The target was the bacterial Lcl C-terminal domain-containing protein.

Target sequence: MKKIMLLCMGLFLTACAPNHSFVFLDQTAVDQGTGLVWSKNANLPGKPLLWKADDNVYSFVQKLNSDNYAGYADWRVPTKDEMAELIAYAKSLGYDKNKLETWPFQKLRQLGFIDVRDYDYWTSTRRSPEELWVADLASGQILPKSEAKPYYLWPVRGGNRSK

Starting binder sequence: MDFSGLSEEQKEELEDILIEVYKALFQIYKFLHAQHRKFVDKYGDEAYSDDFQGVIDFFESSKESVNSAMNTILQMLKDLE

This is the structural model for those sequences.
């Protein structure tokens, strides 16, 4: 009885964190641990986009949705928290025998994502009226940046996470 | 890579060399990335115009070359185990 309780308590403590489990399909990567579906290609536009200009982040996402890309019509820009968790997961996969650091973008490529850029990615989370948070997949830093500058777009859909 | 012809001492010596080279490449990558960010921050969307595309290509290809060398070292360290 006491041994069973200690085992259950141990399992309860270790099961508190969500597991990331990616299933890679033709155009998407399904994270079964979070319920998010990411575009497998992390650079569908092929270039950085401006937030508010012509041929911008909004119009690209709107086109994905009107085209039912990969069978979904609810594509969006990831939140700051969603990118932070993806980065944290990528960092957890590191080679650490000699405490050698690696880059989040490189770990994400090794998982099976395509064309992951080693630069800043948009999040949908605002810092101020003129700044949004961006996620740098080279350094793993999340920084506020002007909405007037171009960054990469990695579409995501699904999930039920709060910011 | 096959390192089965090396003695344990040779493997340890090679490992030490590779770790030092990796650490140097890591710092070079960080510097290139910081300069890349400085460049784009300065020019905004114009950084991606035809006039500046060669500079963007330089930063992107240089970082990728350094990253590729770092990954080769990681594979060699794994193969030495």
């Amino acid at each position: 009885m006491k041994k069973i309780m200690l085992l259950c308590m141990g399992l309860f403590l270790t099961a508190c964190a969500p597991n990331h489990s990616f299933v890679f399909l033709d155009q998407t990567a399904v994270d079964q641990g979070t319920g998010l579906v990411w575009s497998k290609n992390a650079n569908l536009p092929g270039k950085p986009l401006l937030w508010k200009a012509d041929d911008n982040v909004y119009s690209f996402v709107q086109k994905l949705n009107s085209d039912n890309y990969a069978g979904y019509a609810d594509w969006r820009v990831p939140t700051k928290d969603e990118m932070a968790e993806l980065i944290a997961y990528a960092k957890s996969l590191g080679y650490d025998k000699n405490k050698l650091e690696t880059w989040p973008f490189q770990k994400l490529r090794q998982l099976g994502f395509i064309d992951v850029r080693d630069y800043d990615y948009w999040t949908s989370t605002r810092r101020s009226p003129e700044e949004l948070w961006v996620a740098d997949l080279a350094s793993g830093q999340i920084l506020p940046k002007s909405e007037a500058k171009p960054y990469y777009l990695w579409p995501v859909r699904g999930g039920n996470r709060s910011k | 890579m096959d390192f089965s012809g090396l003695s344990e001492e040779q493997k340890e010596e090679l490992e030490d060399i590779l770790i030092e080279v990796y650490k140097a490449l890591f710092q070079i990558y960080k510097f290139l990335h910081a300069q890349h960010r400085k460049f784009v921050d300065k020019y905004g969307d114009e950084a991606y115009s035809d006039d500046f595309q060669g500079v963007i290509d330089f930063f992107e290809s240089s970082k990728e070359s350094v990253n590729s060398a770092m990954n080769t070292i990681l594979q060699m360290l794994k193969d030495l185990e």

All structures and outcomes below were computed rather than measured, and are plausible but untested predictions.

Trial 1 made the mutation N67E in the binder's second helix, where N67 lay against target F105 and hydrogen-bonded to Q106. The variant was inferior to the starting design by the score. E67 kept the F105 contact but traded the hydrogen bond for a salt bridge to target R109, while binder E64 lost its own bridge to that arginine. The added charge probably just displaced an existing partner.

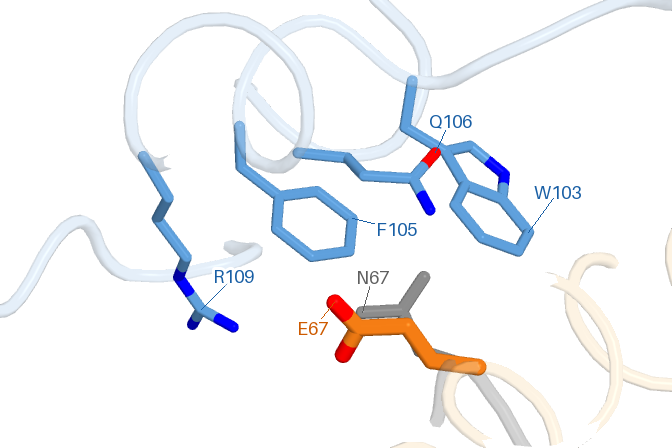
N67E, with the old side chain in gray, the new one in orange, and target W103, F105, Q106 and R109 in blue. The close-ups each come from a single predicted structure, whose polar contacts are dashed; the text follows the consensus of the predictions, so the two can differ.

Trial 2 combined Y29E and E81D. Y29, in the first helix, contacted target W103, F105 and A138 and hydrogen-bonded to D118, while the terminal E81 touched target K97. The pair came out far behind in the prediction. No reliable binding mode emerged, and this trial alone could not assign the loss to either mutation.

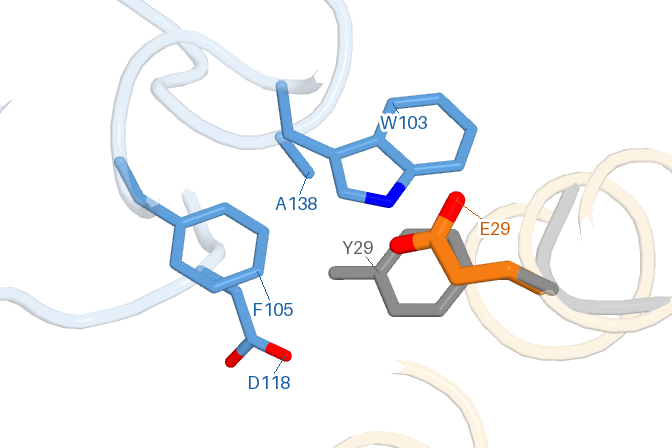
Y29E overlaid on the earlier pose, with target W103, F105, D118 and A138.

Trial 3 tested Y29E alone, replacing the same ring and its hydrogen bond. It was far inferior to the starting design, again without a dependable pose, so Y29E sufficed for the loss. A carboxylate probably suited neither the nonpolar patch nor the acidic target D118.

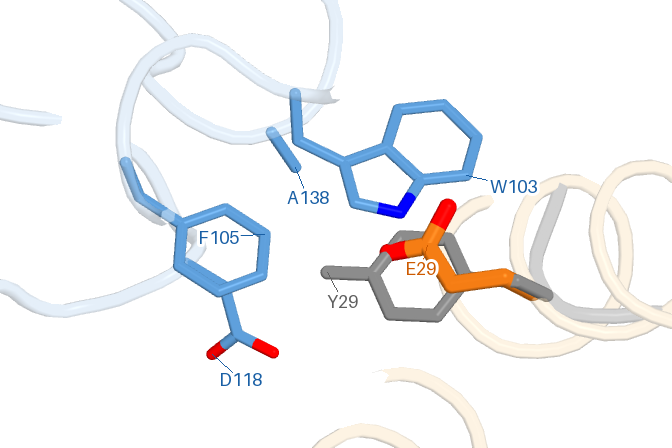
Y29E alone, superimposed on the earlier pose beside target W103, F105, D118 and A138.

Trial 4 paired F26S with E60F. In the first helix, F26 rested on target E101 and W103; in the second, E60 formed a salt bridge with target R117 and a hydrogen bond with Y152. The score was essentially unchanged, and the starting design remained the current lead. S26 only grazed W103, whereas F60 lay against R117, Y119 and Y152. Packing gained at one site may have offset packing lost at the other.

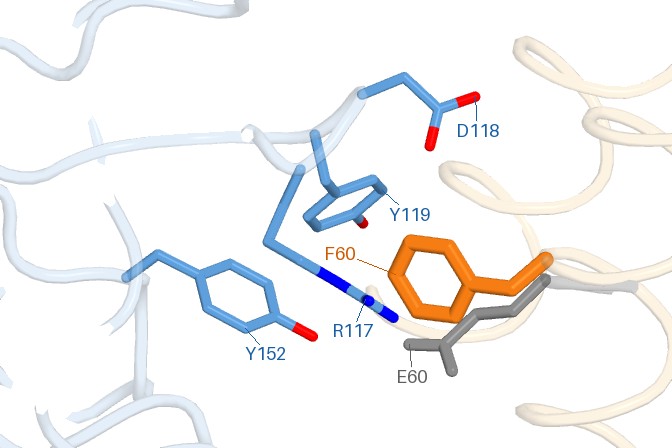
E60F with target R117, D118, Y119 and Y152.

Trial 5 introduced L77K late in the second helix, where the leucine only brushed target L100. The variant came out ahead in the prediction and became the current lead. K77 had no persistent target contact, but the binder shifted. Its Y22 exchanged packing on target L100 for hydrogen bonds to the L100 backbone and to E101, its F26 reached N98, and its E15 and I19 lost contacts with K97 and N98, respectively. The benefit was presumably indirect, arising from the new pose.

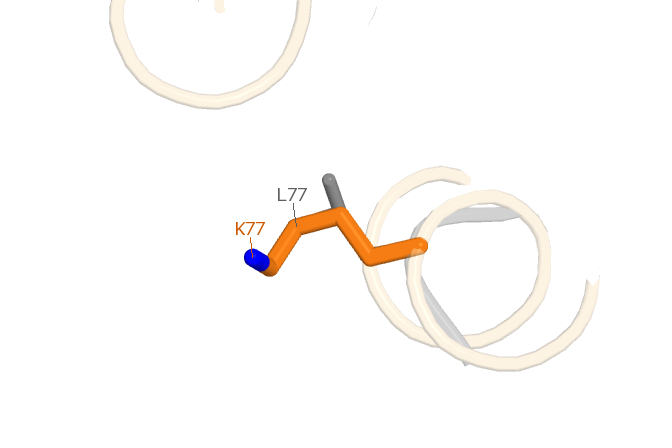
L77K, with the old binder laid onto the new pose and no target residue near enough to be drawn.

Trial 6 made Y29H. In the shifted pose, Y29 contacted target L100 and W103 and still hydrogen-bonded to D118. By the score, the variant was far inferior to the current lead. H29 preserved the L100 contact and the hydrogen bond but lost W103. The smaller, more polar ring probably filled the site less well.

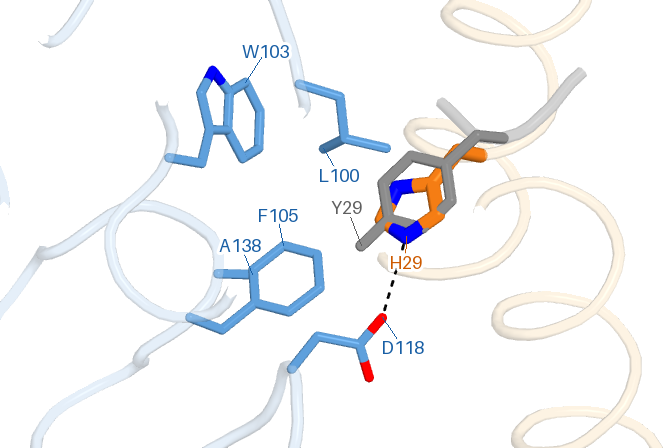
Y29H among target L100, W103, F105, D118 and A138.

Trial 7 combined F26H and H33N in the first helix, where F26 lay on target N98, L100 and W103, and H33 on Y119. This design came out far behind. H26 kept those neighbors and added K99 and a hydrogen bond to the N98 backbone, while N33 left Y119 and barely reached D118. Greater polarity beside L100 or the lost ring against Y119 could have been responsible; the two were not separated.

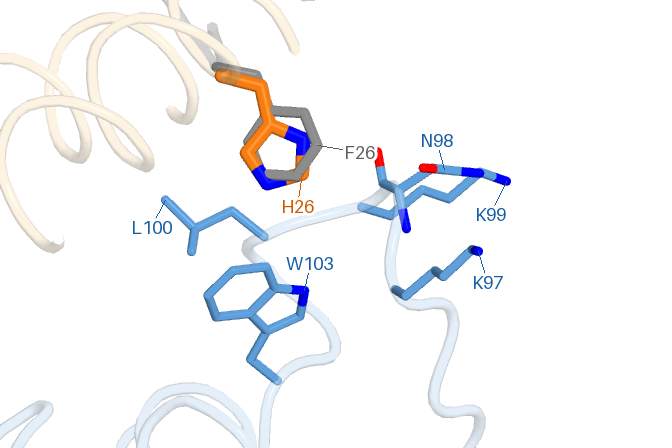
F26H with target K97, N98, K99, L100 and W103.

Trial 8 applied Y29E to the current lead, replacing the tyrosine that touched target L100, W103 and D118. The prediction placed it far behind. No convincing pose was found, suggesting that an acid was no more welcome here after the shift.

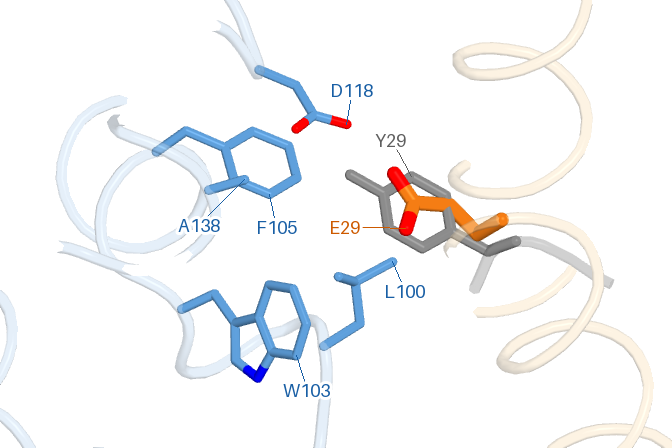
Y29E beside target L100, W103, F105, D118 and A138.

Trial 9 substituted the same tyrosine, with the same contacts, through Y29V. The result was far inferior by the score, and its pose was unreliable. Nonpolar character alone was evidently insufficient. Together, the glutamate, histidine and valine variants suggested a need for tyrosine's large ring and the reach of its hydroxyl.

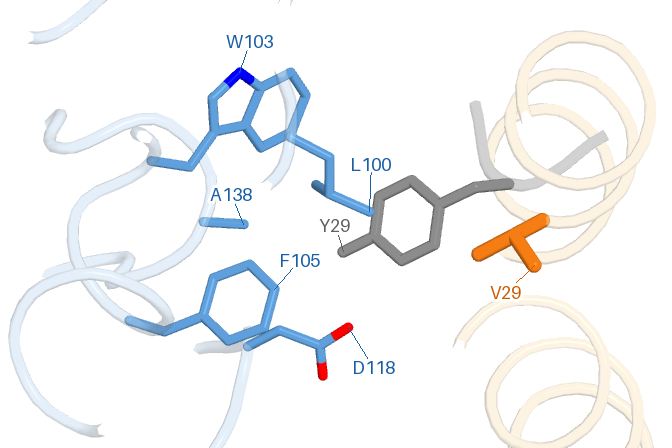
Y29V laid onto the earlier pose, with target L100, W103, F105, D118 and A138.

Trial 10 made V40I toward the end of the first helix, where valine skimmed target Y119. It finished level with the current lead and was not kept. I40 packed against Y119, but binder H33 and H36 lost their contacts with that ring, and H33 engaged target D118 instead. The larger side chain apparently redistributed packing without improving it.

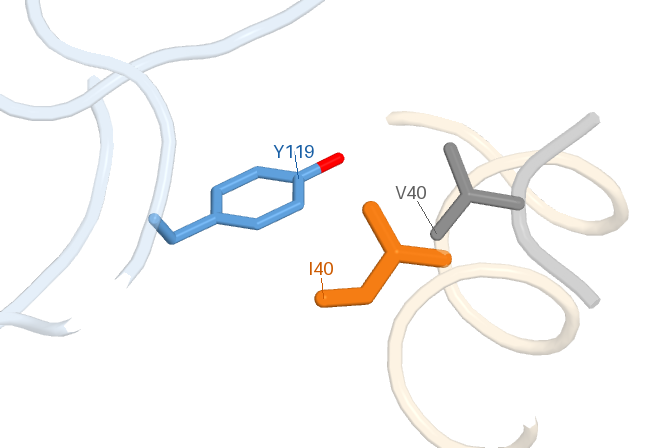
V40I next to target Y119.

Trial 11 introduced M70I in the second helix, where methionine rested against target L100. The variant fell far behind in the prediction, and no pose could be assigned with confidence. Isoleucine is also hydrophobic, but it is shorter and branches near the backbone, so methionine's flexible reach probably mattered.

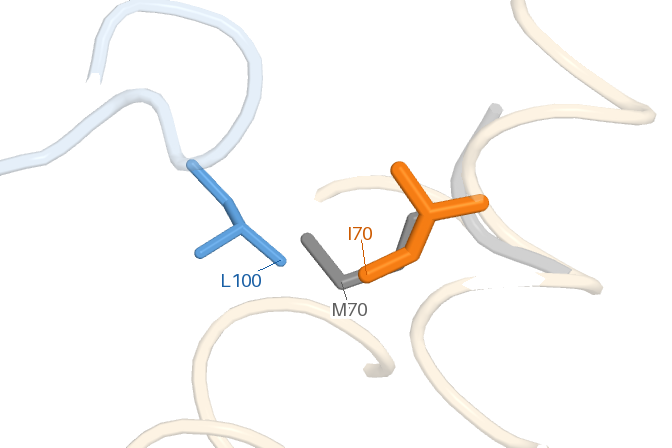
M70I next to target L100.

Trial 12 paired Y22H with E64F. Y22, in the first helix, hydrogen-bonded to target E101 and the L100 backbone, and E64, in the second, formed a salt bridge with target R109. The pair was far inferior by the score. Neither new residue held a stable target contact. The loss of polar anchors was the likely cause, although the share of each remained unknown.

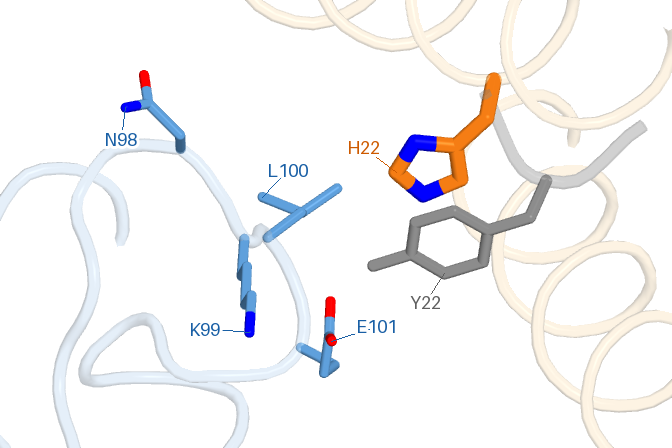
Y22H with target N98, K99, L100 and E101.

Trial 13 combined Y22R, at that same hydrogen-bonding site, with H36I, where the first-helix histidine lay on target Y119. It came out behind the current lead. R22 formed a salt bridge with E101 but lacked the bond to the L100 backbone, and I36 made no lasting contact. The new charge pair apparently could not offset the combined losses.

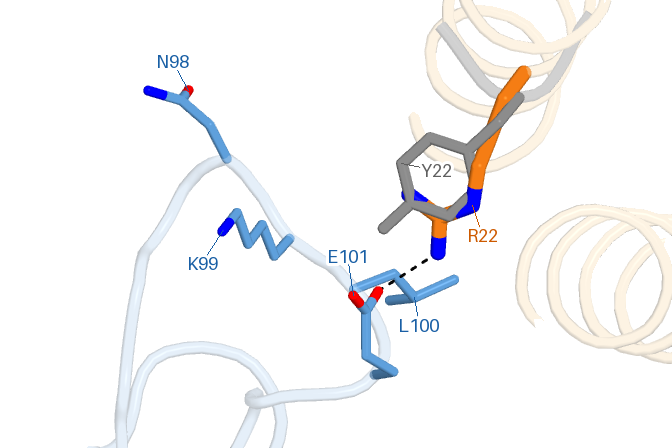
Y22R with target N98, K99, L100 and E101.

Trial 14 brought together D45N and L74H. D45, in the loop between the helices, grazed target A148 and K149, and L74, in the second helix, touched target E101. The variant was superior by the score, and both mutations joined L77K in the current lead. N45 settled against target L50, while H74 kept the E101 contact and added a hydrogen bond to it. A neutral amide plausibly suited the leucine, and a hydrogen-bond donor the glutamate, but neither mutation was tested alone.

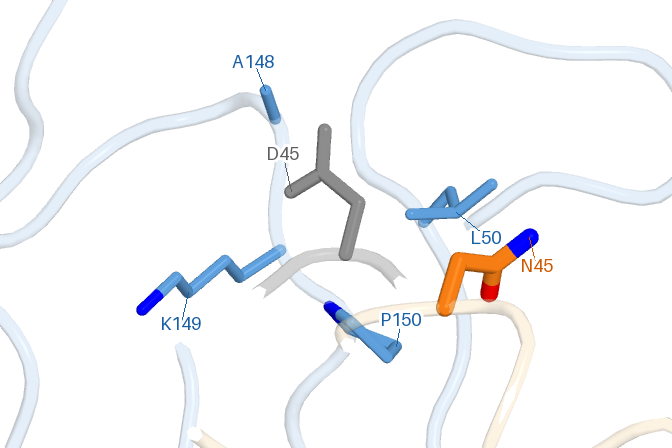
D45N with target L50, A148, K149 and P150.

Trial 15 made E60D, shortening a glutamate that hydrogen-bonded to target Y152. The prediction showed no appreciable change, and the current lead stood. D60 formed a salt bridge with target R117 instead, apparently an even exchange.

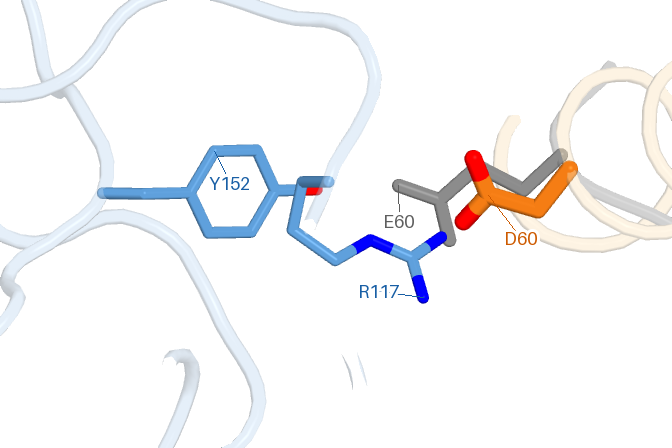
E60D with target R117 and Y152.

Trial 16 tested E60F alone, replacing the same partner of target Y152. It was comparable by the score and was not retained. F60 lay against target R117, suggesting that this position required neither the charge nor the hydrogen bond.

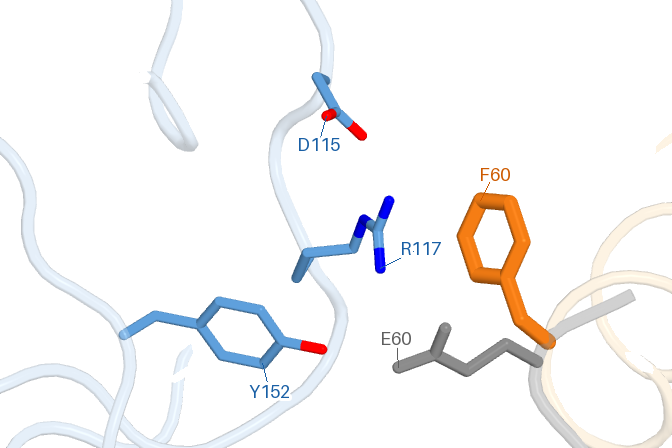
E60F with target D115, R117 and Y152.

Trial 17 combined V40R and N71T. V40 lightly touched target Y119, and N71, in the second helix, hydrogen-bonded to target Q106. The variant came out about even, leaving the current lead in place. R40 packed on Y119 and hydrogen-bonded to Y152, but T71 scarcely reached Q106. Binder H33 and H36 also lost Y119, and E60 lost Y152, so gains and losses may have canceled.

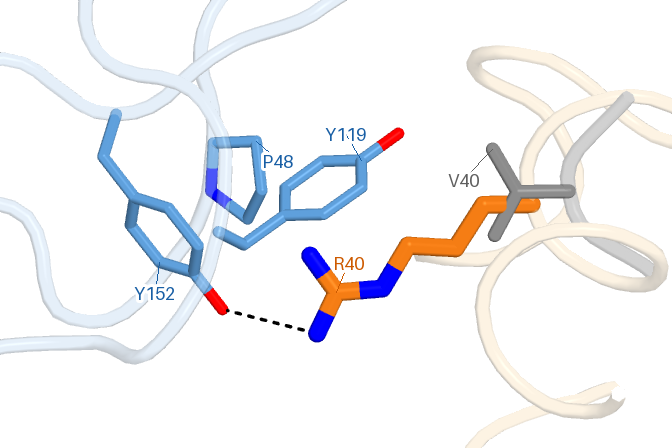
V40R with target P48, Y119 and Y152.

Trial 18 made E60Q, removing the charge from the residue bonded to target Y152. The score barely moved, and the mutation was not kept. Q60 preserved the hydrogen bond, consistent with the tolerance already seen at this position.

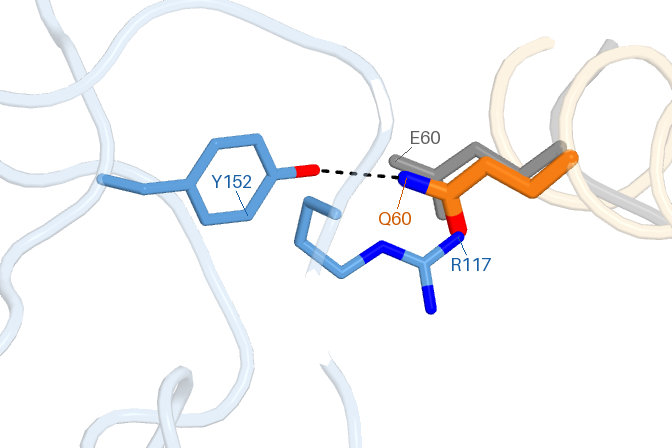
E60Q with target R117 and Y152.

The best design overall came from trial 14 and carried D45N, L74H and L77K. It was superior to the starting design by the score, and its interface was predicted with confidence.

Final binder sequence: MDFSGLSEEQKEELEDILIEVYKALFQIYKFLHAQHRKFVDKYGNEAYSDDFQGVIDFFESSKESVNSAMNTIHQMKKDLE

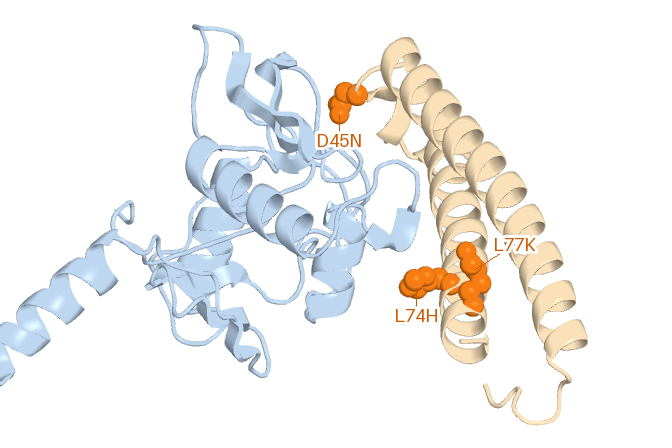
The whole final complex, with the target in pale blue, the binder in pale orange, and side chains differing from the start as orange spheres.

The predictions favored a binder that surrounded target L100 with large nonpolar or aromatic side chains. The clearest requirements were binder Y29, which also hydrogen-bonded to target D118, and the flexible M70. Binder F26 extended this patch to target N98 and W103, although its individual importance was unresolved. Around it, the favored design placed hydrogen-bond donors, Y22 and H74, at target E101, and neutral amides, N67 and N71, at target Q106. Lysine was preferred to leucine at binder position 77, despite making no steady contact.

Further along, binder H33, H36 and R37 covered target Y119, while binder N45 lay on target L50 and binder Y48 on target P48 and P150. Salt bridges joined binder R37 to target D120 and D136, binder K63 to target D118, and binder E64 to target R109. Most of these contacts were never tested individually. Binder position 60 accepted acidic, amide and aromatic side chains, and position 40 also appeared permissive.

The predictions argued against smaller or acidic residues at binder position 29, isoleucine at 70, and glutamate at 67. They also advised caution in replacing Y22 or the rings facing target Y119, although that evidence came only from paired mutations. New contacts brought no predicted benefit when they merely took a target partner from another binder residue.